An arginine on a helix of an archaeal HTH LysR-type domain-containing protein offers a binder a positive charge, hydrogen-bond donors and a long stem to lie against. Around it are small residues, nonpolar patches and other basic side chains. The binder considered here is a nanobody, numbered sequentially rather than by an antibody scheme. Nothing has been tested at the bench, and all structures and effects on binding are computed.

Target sequence: MAKLVPRFKIWLENENGEYIIGAGAARILEAIEETNSLKEASKKLGISYKHAWSLIKRAEKAYEIRIVDTRRGGVEKGRTYITSEGRRLLRIFNELQKAVEETVEKKMEELV

Starting nanobody: QVQLQESGGGLVQPGGSLRLSCAASGSISDYDFLGWYRQPPGKQREWVATISSDGSTEYADSVKGRFAISRDNAKNTVYLQMNDLKPEDTAVYYCNAWNDFWDSWGQGTQVTVSS

The predicted pose of the binder on its target:
Amino acid sequence: MAKLVPRFKIWLENENGEYIIGAGAARILEAIEETNSLKEASKKLGISYKHAWSLIKRAEKAYEIRIVDTRRGGVEKGRTYITSEGRRLLRIFNELQKAVEETVEKKMEELV
Amino acid sequence: QVQLQESGGGLVQPGGSLRLSCAASGSISDYDFLGWYRQPPGKQREWVATISSDGSTEYADSVKGRFAISRDNAKNTVYLQMNDLKPEDTAVYYCNAWNDFWDSWGQGTQVTVSS
């Protein structure tokens, strides 16, 4: 008899059902937090700069809050930083992911 | 969400070739990015190659010109052709499929490049 392995996913939408953040956007934001560069984040994730940018911009449009801030001039032109609002969104997602995971694990133990 | 299973790993001499396959339990066309990662002994997992839903490909600098990623949507399979293999290519290779909602990983297949 095969083992039962529960799977789940979560994501957050605005009130109109438009995607804000799930596994994909969180993965990108974490890479930006580590690198302070959308270019380096996209390299780490193996996606084009264009794809990474469009995912971030779609999230910002649906959330109506700036999630990243791109430097326009100076020595580090083009560097991208997660905003305080973006970091909070990432924390919300990560905390929800953790809470759901713990609940699913606890319930599976009760049922088997 | 698809389940992924890698195959095609093994022991190969430097300069040799291997073709890795990643069979998916369902449609891979639902994913924005299909890719390969590898974890060398004692090191963190690193990105190798990606093929996007629009057919574009991206490669890590260390494998450009030697590796080629491809996909067959009808067979729900992703491939990694690895040519001119070097000892530093030794790693466990993982298949990955992801989009906004899913981030699916395979169990990995060992590739060892050694004399």

In the starting model, the target's Arg27 forms hydrogen bonds with the nanobody's Tyr37 and Asn96 and a salt bridge with its Asp103. The CDR3 loop continues across the target's Ala23 and Gly24 toward Lys9, Trp11 and Tyr19, while CDR1, CDR2 and the framework meet the stretch from Leu45 to His51. Each candidate is made from the running best, initially this design, and compared with it.

With Asp54Phe, in CDR2, computed binding goes down sharply. The aspartate only grazes the target's His51, and with phenylalanine the nanobody has no reliable placement. So faint a contact does not explain the loss, though a small polar residue may suit this turn better than a large hydrophobic one.

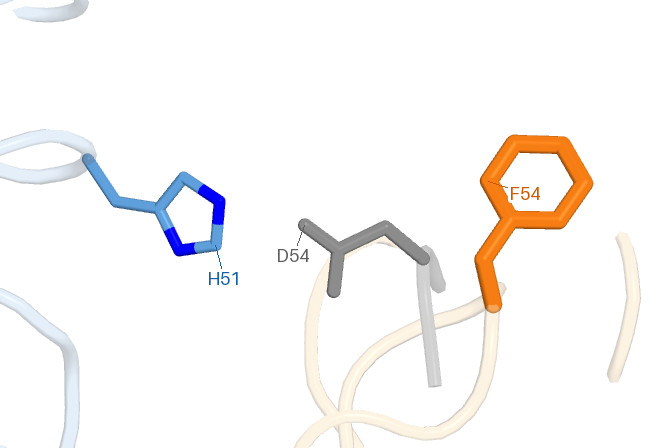
Asp54Phe is overlaid on the earlier pose near the target's His51, with the old side chain gray, the new one orange and target residues blue. In every panel, a dashed line is a polar contact in that particular model; the text goes by what most predictions agree on, which may be fewer bonds.

Ser56Tyr, in the same loop, makes predicted affinity much lower. The serine also just brushes the target's His51, and the tyrosine variant's position on the target is uncertain. There may be little room for a ring at this edge of the interface.

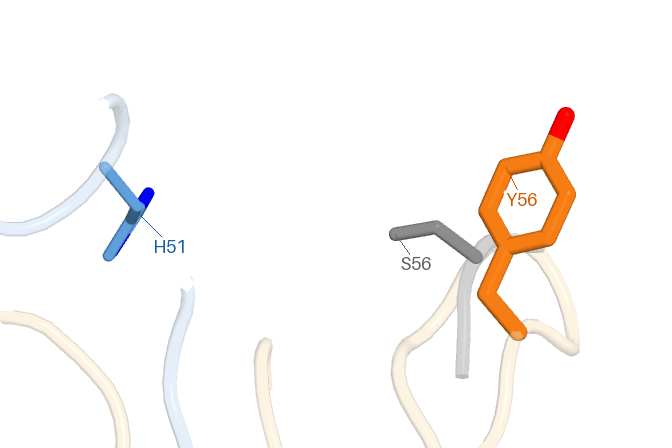
Ser56Tyr is shown beside the target's His51.

For Phe33His, in CDR1, predicted binding is weaker. The phenylalanine rests against the target's Ile47 and His51, whereas the histidine variant yields no dependable complex. Histidine keeps a flat ring but is smaller and more polar, which probably makes it a poorer cover for the isoleucine.

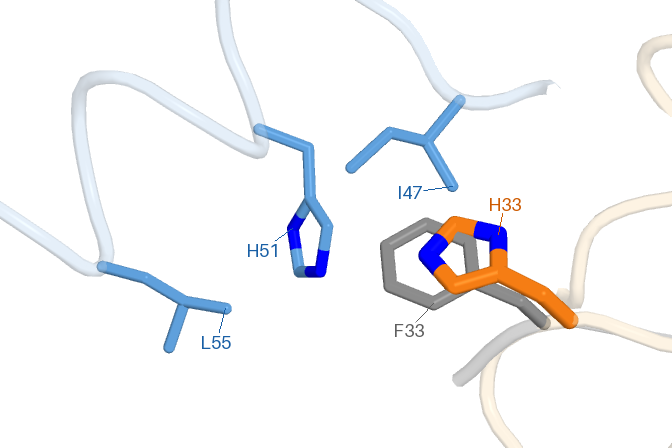
Phe33His appears with the target's Ile47, His51 and Leu55.

Trp98Tyr, in CDR3, is expected to hurt considerably. The tryptophan lies across the target's Gly24, Arg27, Ile28 and Ile47, and with tyrosine the docking becomes doubtful. Glycine, having no side chain, lets a broad ring approach a helix closely, and a single ring may be too small to span this surface.

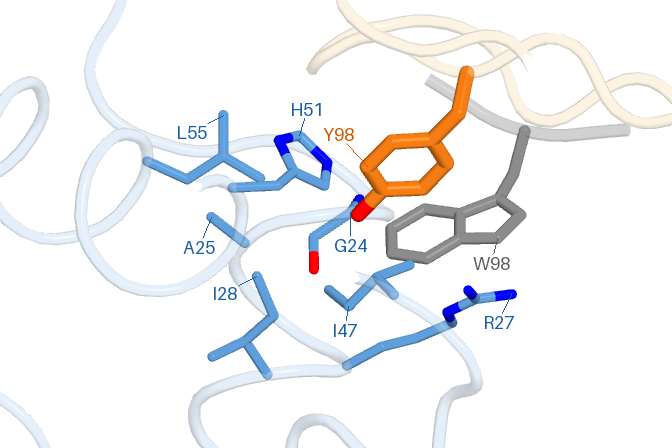
Trp98Tyr is drawn among target residues including Gly24, Arg27, Ile28 and Ile47.

Asp103Leu, at the end of CDR3, is predicted to be very harmful. The aspartate sits against the target's Arg27 and pairs with its charge. Leucine has a similar branched shape but cannot form a salt bridge, which likely explains why no convincing arrangement emerges.

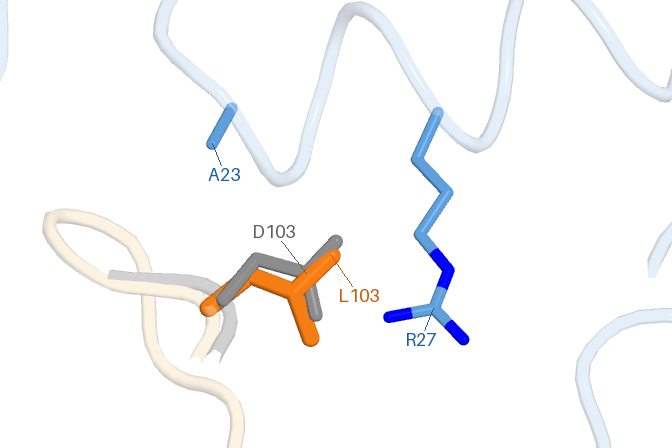
Asp103Leu is superimposed on the earlier pose by the target's Ala23 and Arg27.

Computed binding goes down with Ser29Leu, in CDR1. Neither serine nor leucine touches the target consistently, so the contacts offer no explanation. An indirect effect on the loop's shape is possible.

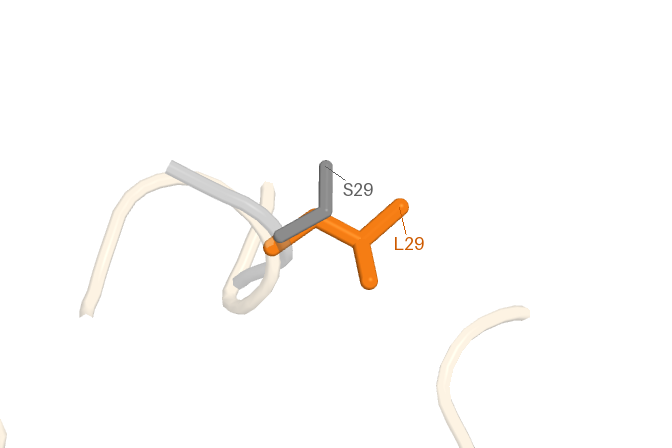
Ser29Leu is shown with no target residue near enough to draw.

With Trp102Tyr, in CDR3, predicted affinity is higher. The tryptophan simply leans on the target's Lys9, while the tyrosine keeps that contact and adds a hydrogen bond to it. A lysine has a hydrocarbon stem and a charged tip, and a partner that serves both plausibly fits better. This candidate becomes the running best.

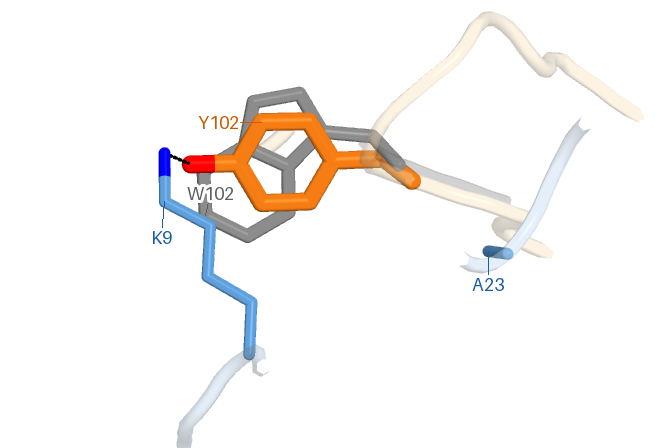
Trp102Tyr is pictured with the target's Lys9 and Ala23.

Asp54Pro, made on that new background, leaves predicted binding far weaker. The aspartate's glancing touch on the target's His51 gives way to a complex that cannot be modelled with confidence. Proline and phenylalanine differ greatly in shape, but both remove a polar side chain that may help support the CDR2 turn.

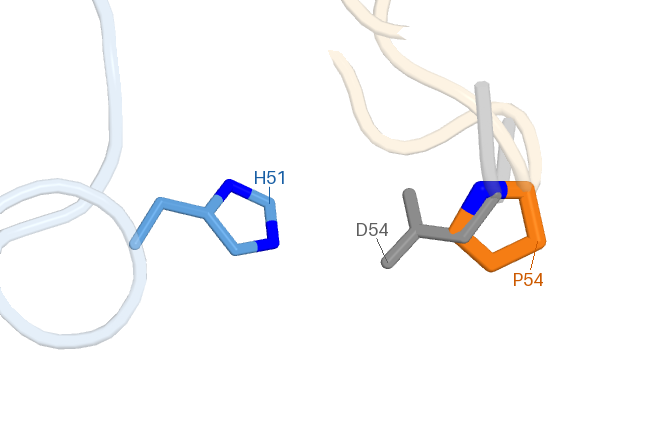
Asp54Pro is laid over the earlier pose near the target's His51.

Tyr102Glu is expected to help a great deal. The glutamate still lies along the target's Lys9, and a salt bridge replaces the tyrosine's hydrogen bond. The progression from tryptophan to tyrosine to glutamate suggests that complementing the lysine's charge matters more here than aromatic surface. Glu102 is carried forward in the running best, from which the following candidates are made.

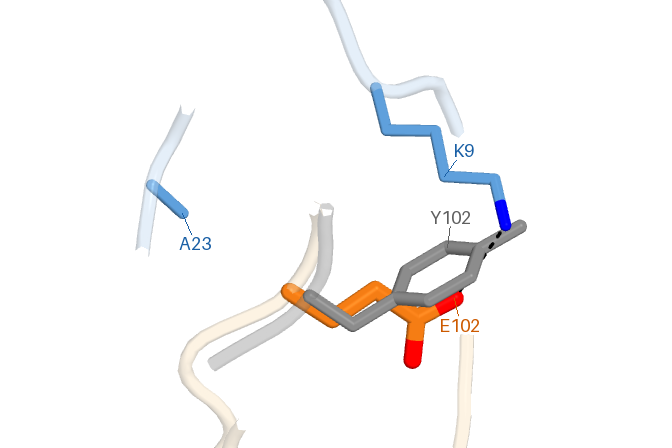
Tyr102Glu is seen next to the target's Lys9 and Ala23.

Predicted affinity is far lower with Trp98Glu. In the running best, the tryptophan contacts the target's Leu45 as well as Gly24, Arg27, Ile28 and Ile47, but the glutamate variant finds no well-defined pose. Although an acid might seem a natural partner for Arg27, this position faces a largely nonpolar patch, where a charge is probably costly to bury.

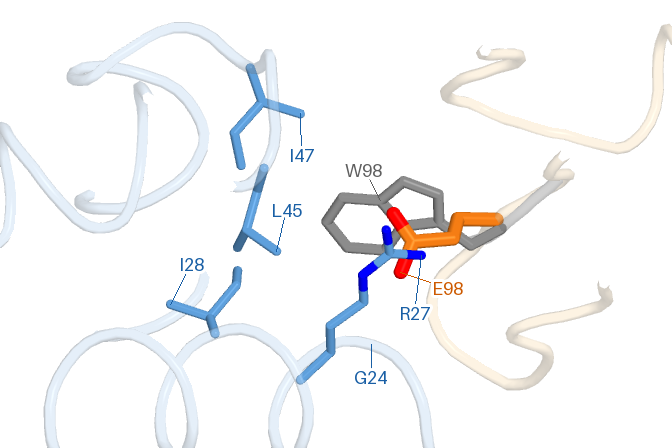
Trp98Glu is overlaid on the earlier pose amid the target's Gly24, Arg27, Ile28, Leu45 and Ile47.

Ser56Arg sends computed binding steeply down. The serine has no persistent target contact in the running best, yet arginine leaves the nanobody's placement unresolved. The contacts do not account for this, although arginine and tyrosine are both much bulkier than the serine they replace.

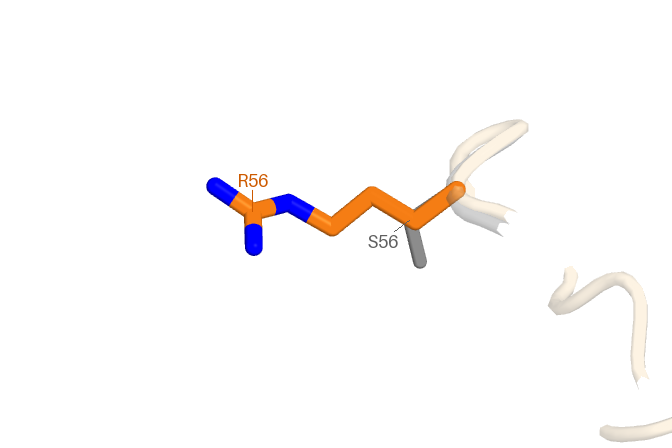
Ser56Arg is placed on the earlier pose, with no target residue within drawing range.

Asn99Tyr, in CDR3, is predicted to be strongly harmful. The asparagine's main chain forms a hydrogen bond with that of the target's Gly24, and the tyrosine variant has no trustworthy pose. Tyrosine could in principle make the same bond, so its bulk may instead disturb the loop conformation that presents the backbone.

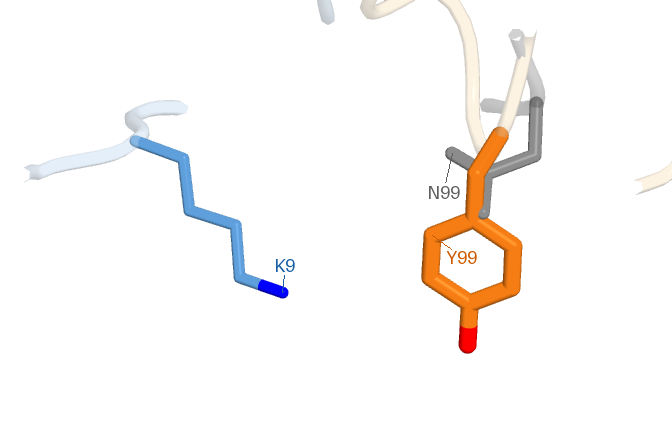
Asn99Tyr is superimposed on the earlier pose near the target's Lys9.

Predicted binding is much weaker for Phe101Ile, also in CDR3. Both phenylalanine and isoleucine nestle against the target's Trp11 and Tyr19, so the partners are unchanged and do not themselves explain the drop. A flat ring may fit these aromatic neighbors more closely than a short, branched chain can.

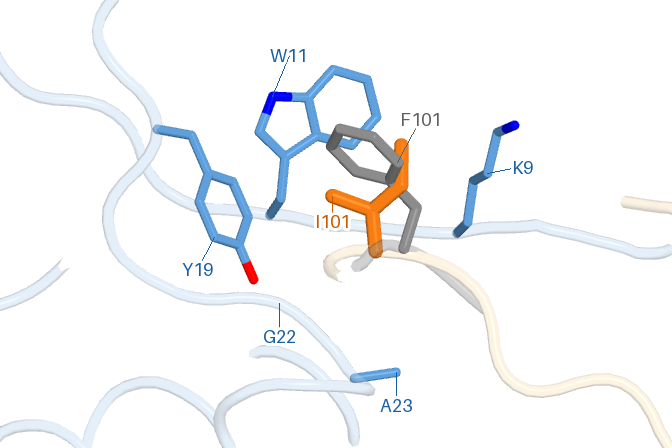
Phe101Ile is shown with the target's Lys9, Trp11, Tyr19, Gly22 and Ala23.

Asp103His is expected to hurt badly. In place of the aspartate's salt bridge to the target's Arg27, there is no securely modelled interface. Histidine is polar but, like leucine, lacks a negative charge, so polarity alone appears insufficient.

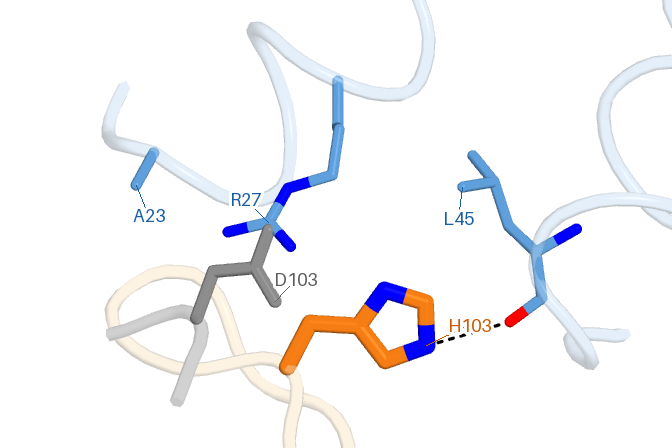
Asp103His appears alongside the target's Ala23, Arg27 and Leu45.

With Asp103Glu, predicted affinity is lower. The glutamate preserves both the close contact and the salt bridge with the target's Arg27, but the nanobody's Trp98 loses touch with the target's Ile28. The extra methylene may nudge CDR3 out of its seat. The penalty is smaller than for leucine or histidine, suggesting that charge matters most and length matters too.

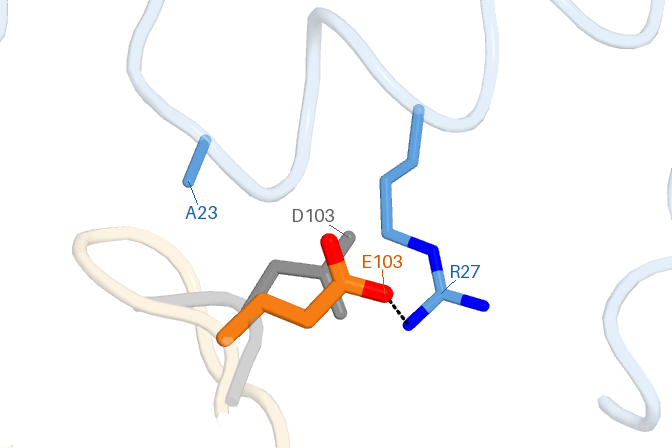
Asp103Glu is drawn with the target's Ala23 and Arg27.

Computed binding falls a long way with Trp98Lys. The tryptophan's broad contact with the target, from Gly24, Arg27 and Ile28 across to Leu45 and Ile47, gives way to an unsettled complex. Lysine would bring a like charge near Arg27, but since tyrosine and glutamate also fare poorly, loss of the large indole ring is the likelier common cause.

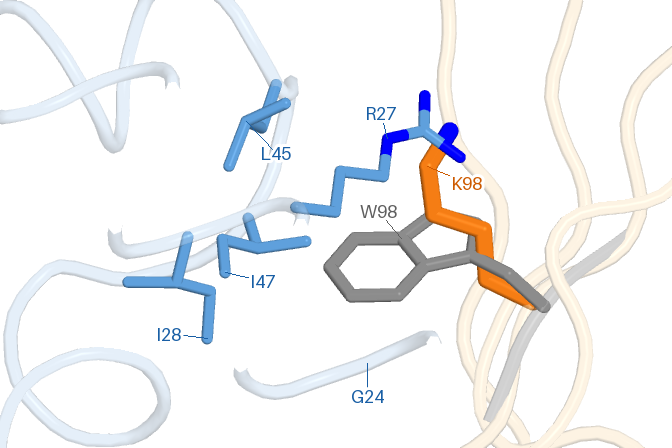
Trp98Lys is laid over the earlier pose among the target's Gly24, Arg27, Ile28, Leu45 and Ile47.

Phe33Arg makes predicted binding much weaker. The phenylalanine covers the target's Ile47 and His51, while arginine leaves the pose in doubt. Together with the histidine result, this points to a preference for a nonpolar side chain, and a positive charge may be especially unwelcome on so basic a surface.

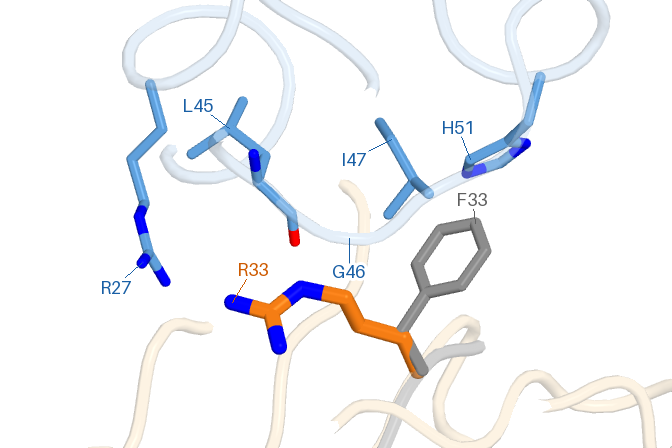
Phe33Arg is pictured with the target's Arg27, Leu45, Gly46, Ile47 and His51.

The best design overall differs from the start only by Trp102Glu, reached by way of tyrosine. Its predicted binding is much stronger than the starting nanobody's, and its interface is modelled with moderate confidence.

Final nanobody: QVQLQESGGGLVQPGGSLRLSCAASGSISDYDFLGWYRQPPGKQREWVATISSDGSTEYADSVKGRFAISRDNAKNTVYLQMNDLKPEDTAVYYCNAWNDFEDSWGQGTQVTVSS

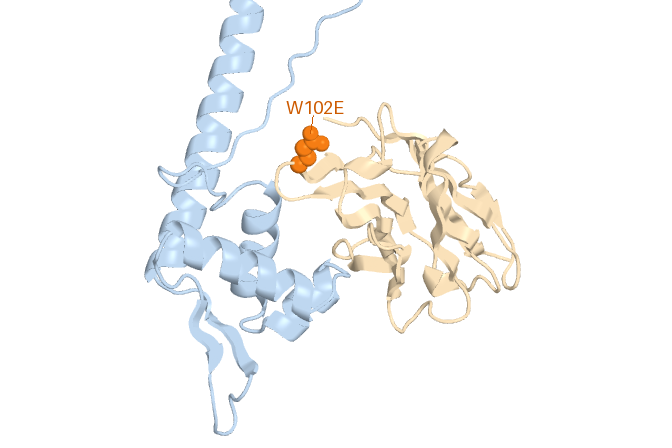
The whole final complex shows the target in pale blue, the nanobody in pale orange and the substituted side chain, Glu102, as orange spheres.

For this target, the predictions favor acids placed precisely against its basic residues: the nanobody's Glu102 against Lys9, and Asp103, in preference to the longer glutamate, against Arg27. They favor aromatic side chains on the nonpolar patches, with the nanobody's Trp98 spanning Gly24, Arg27, Ile28, Leu45 and Ile47, its Phe33 on Ile47 and His51, and its Phe101 on Trp11 and Tyr19.

Other modelled contacts involve positions that are never varied, so their preferences remain open. The nanobody's Asp100 forms a salt bridge with the target's Arg58 and backbone hydrogen bonds with Ala23 and Gly24. Its Tyr37 and Asn96 bond to Arg27, and its Trp47 and Thr50 meet the target around Gly46.

The predictions argue against shrinking the three aromatic anchors, putting a charge at position 33 or 98, or removing the charge at 103. They also favor keeping the nanobody's small polar Ser29, Asp54, Ser56 and Asn99, where every bulkier or less polar replacement tried lowers computed binding, even when the original residue has little or no contact with the target.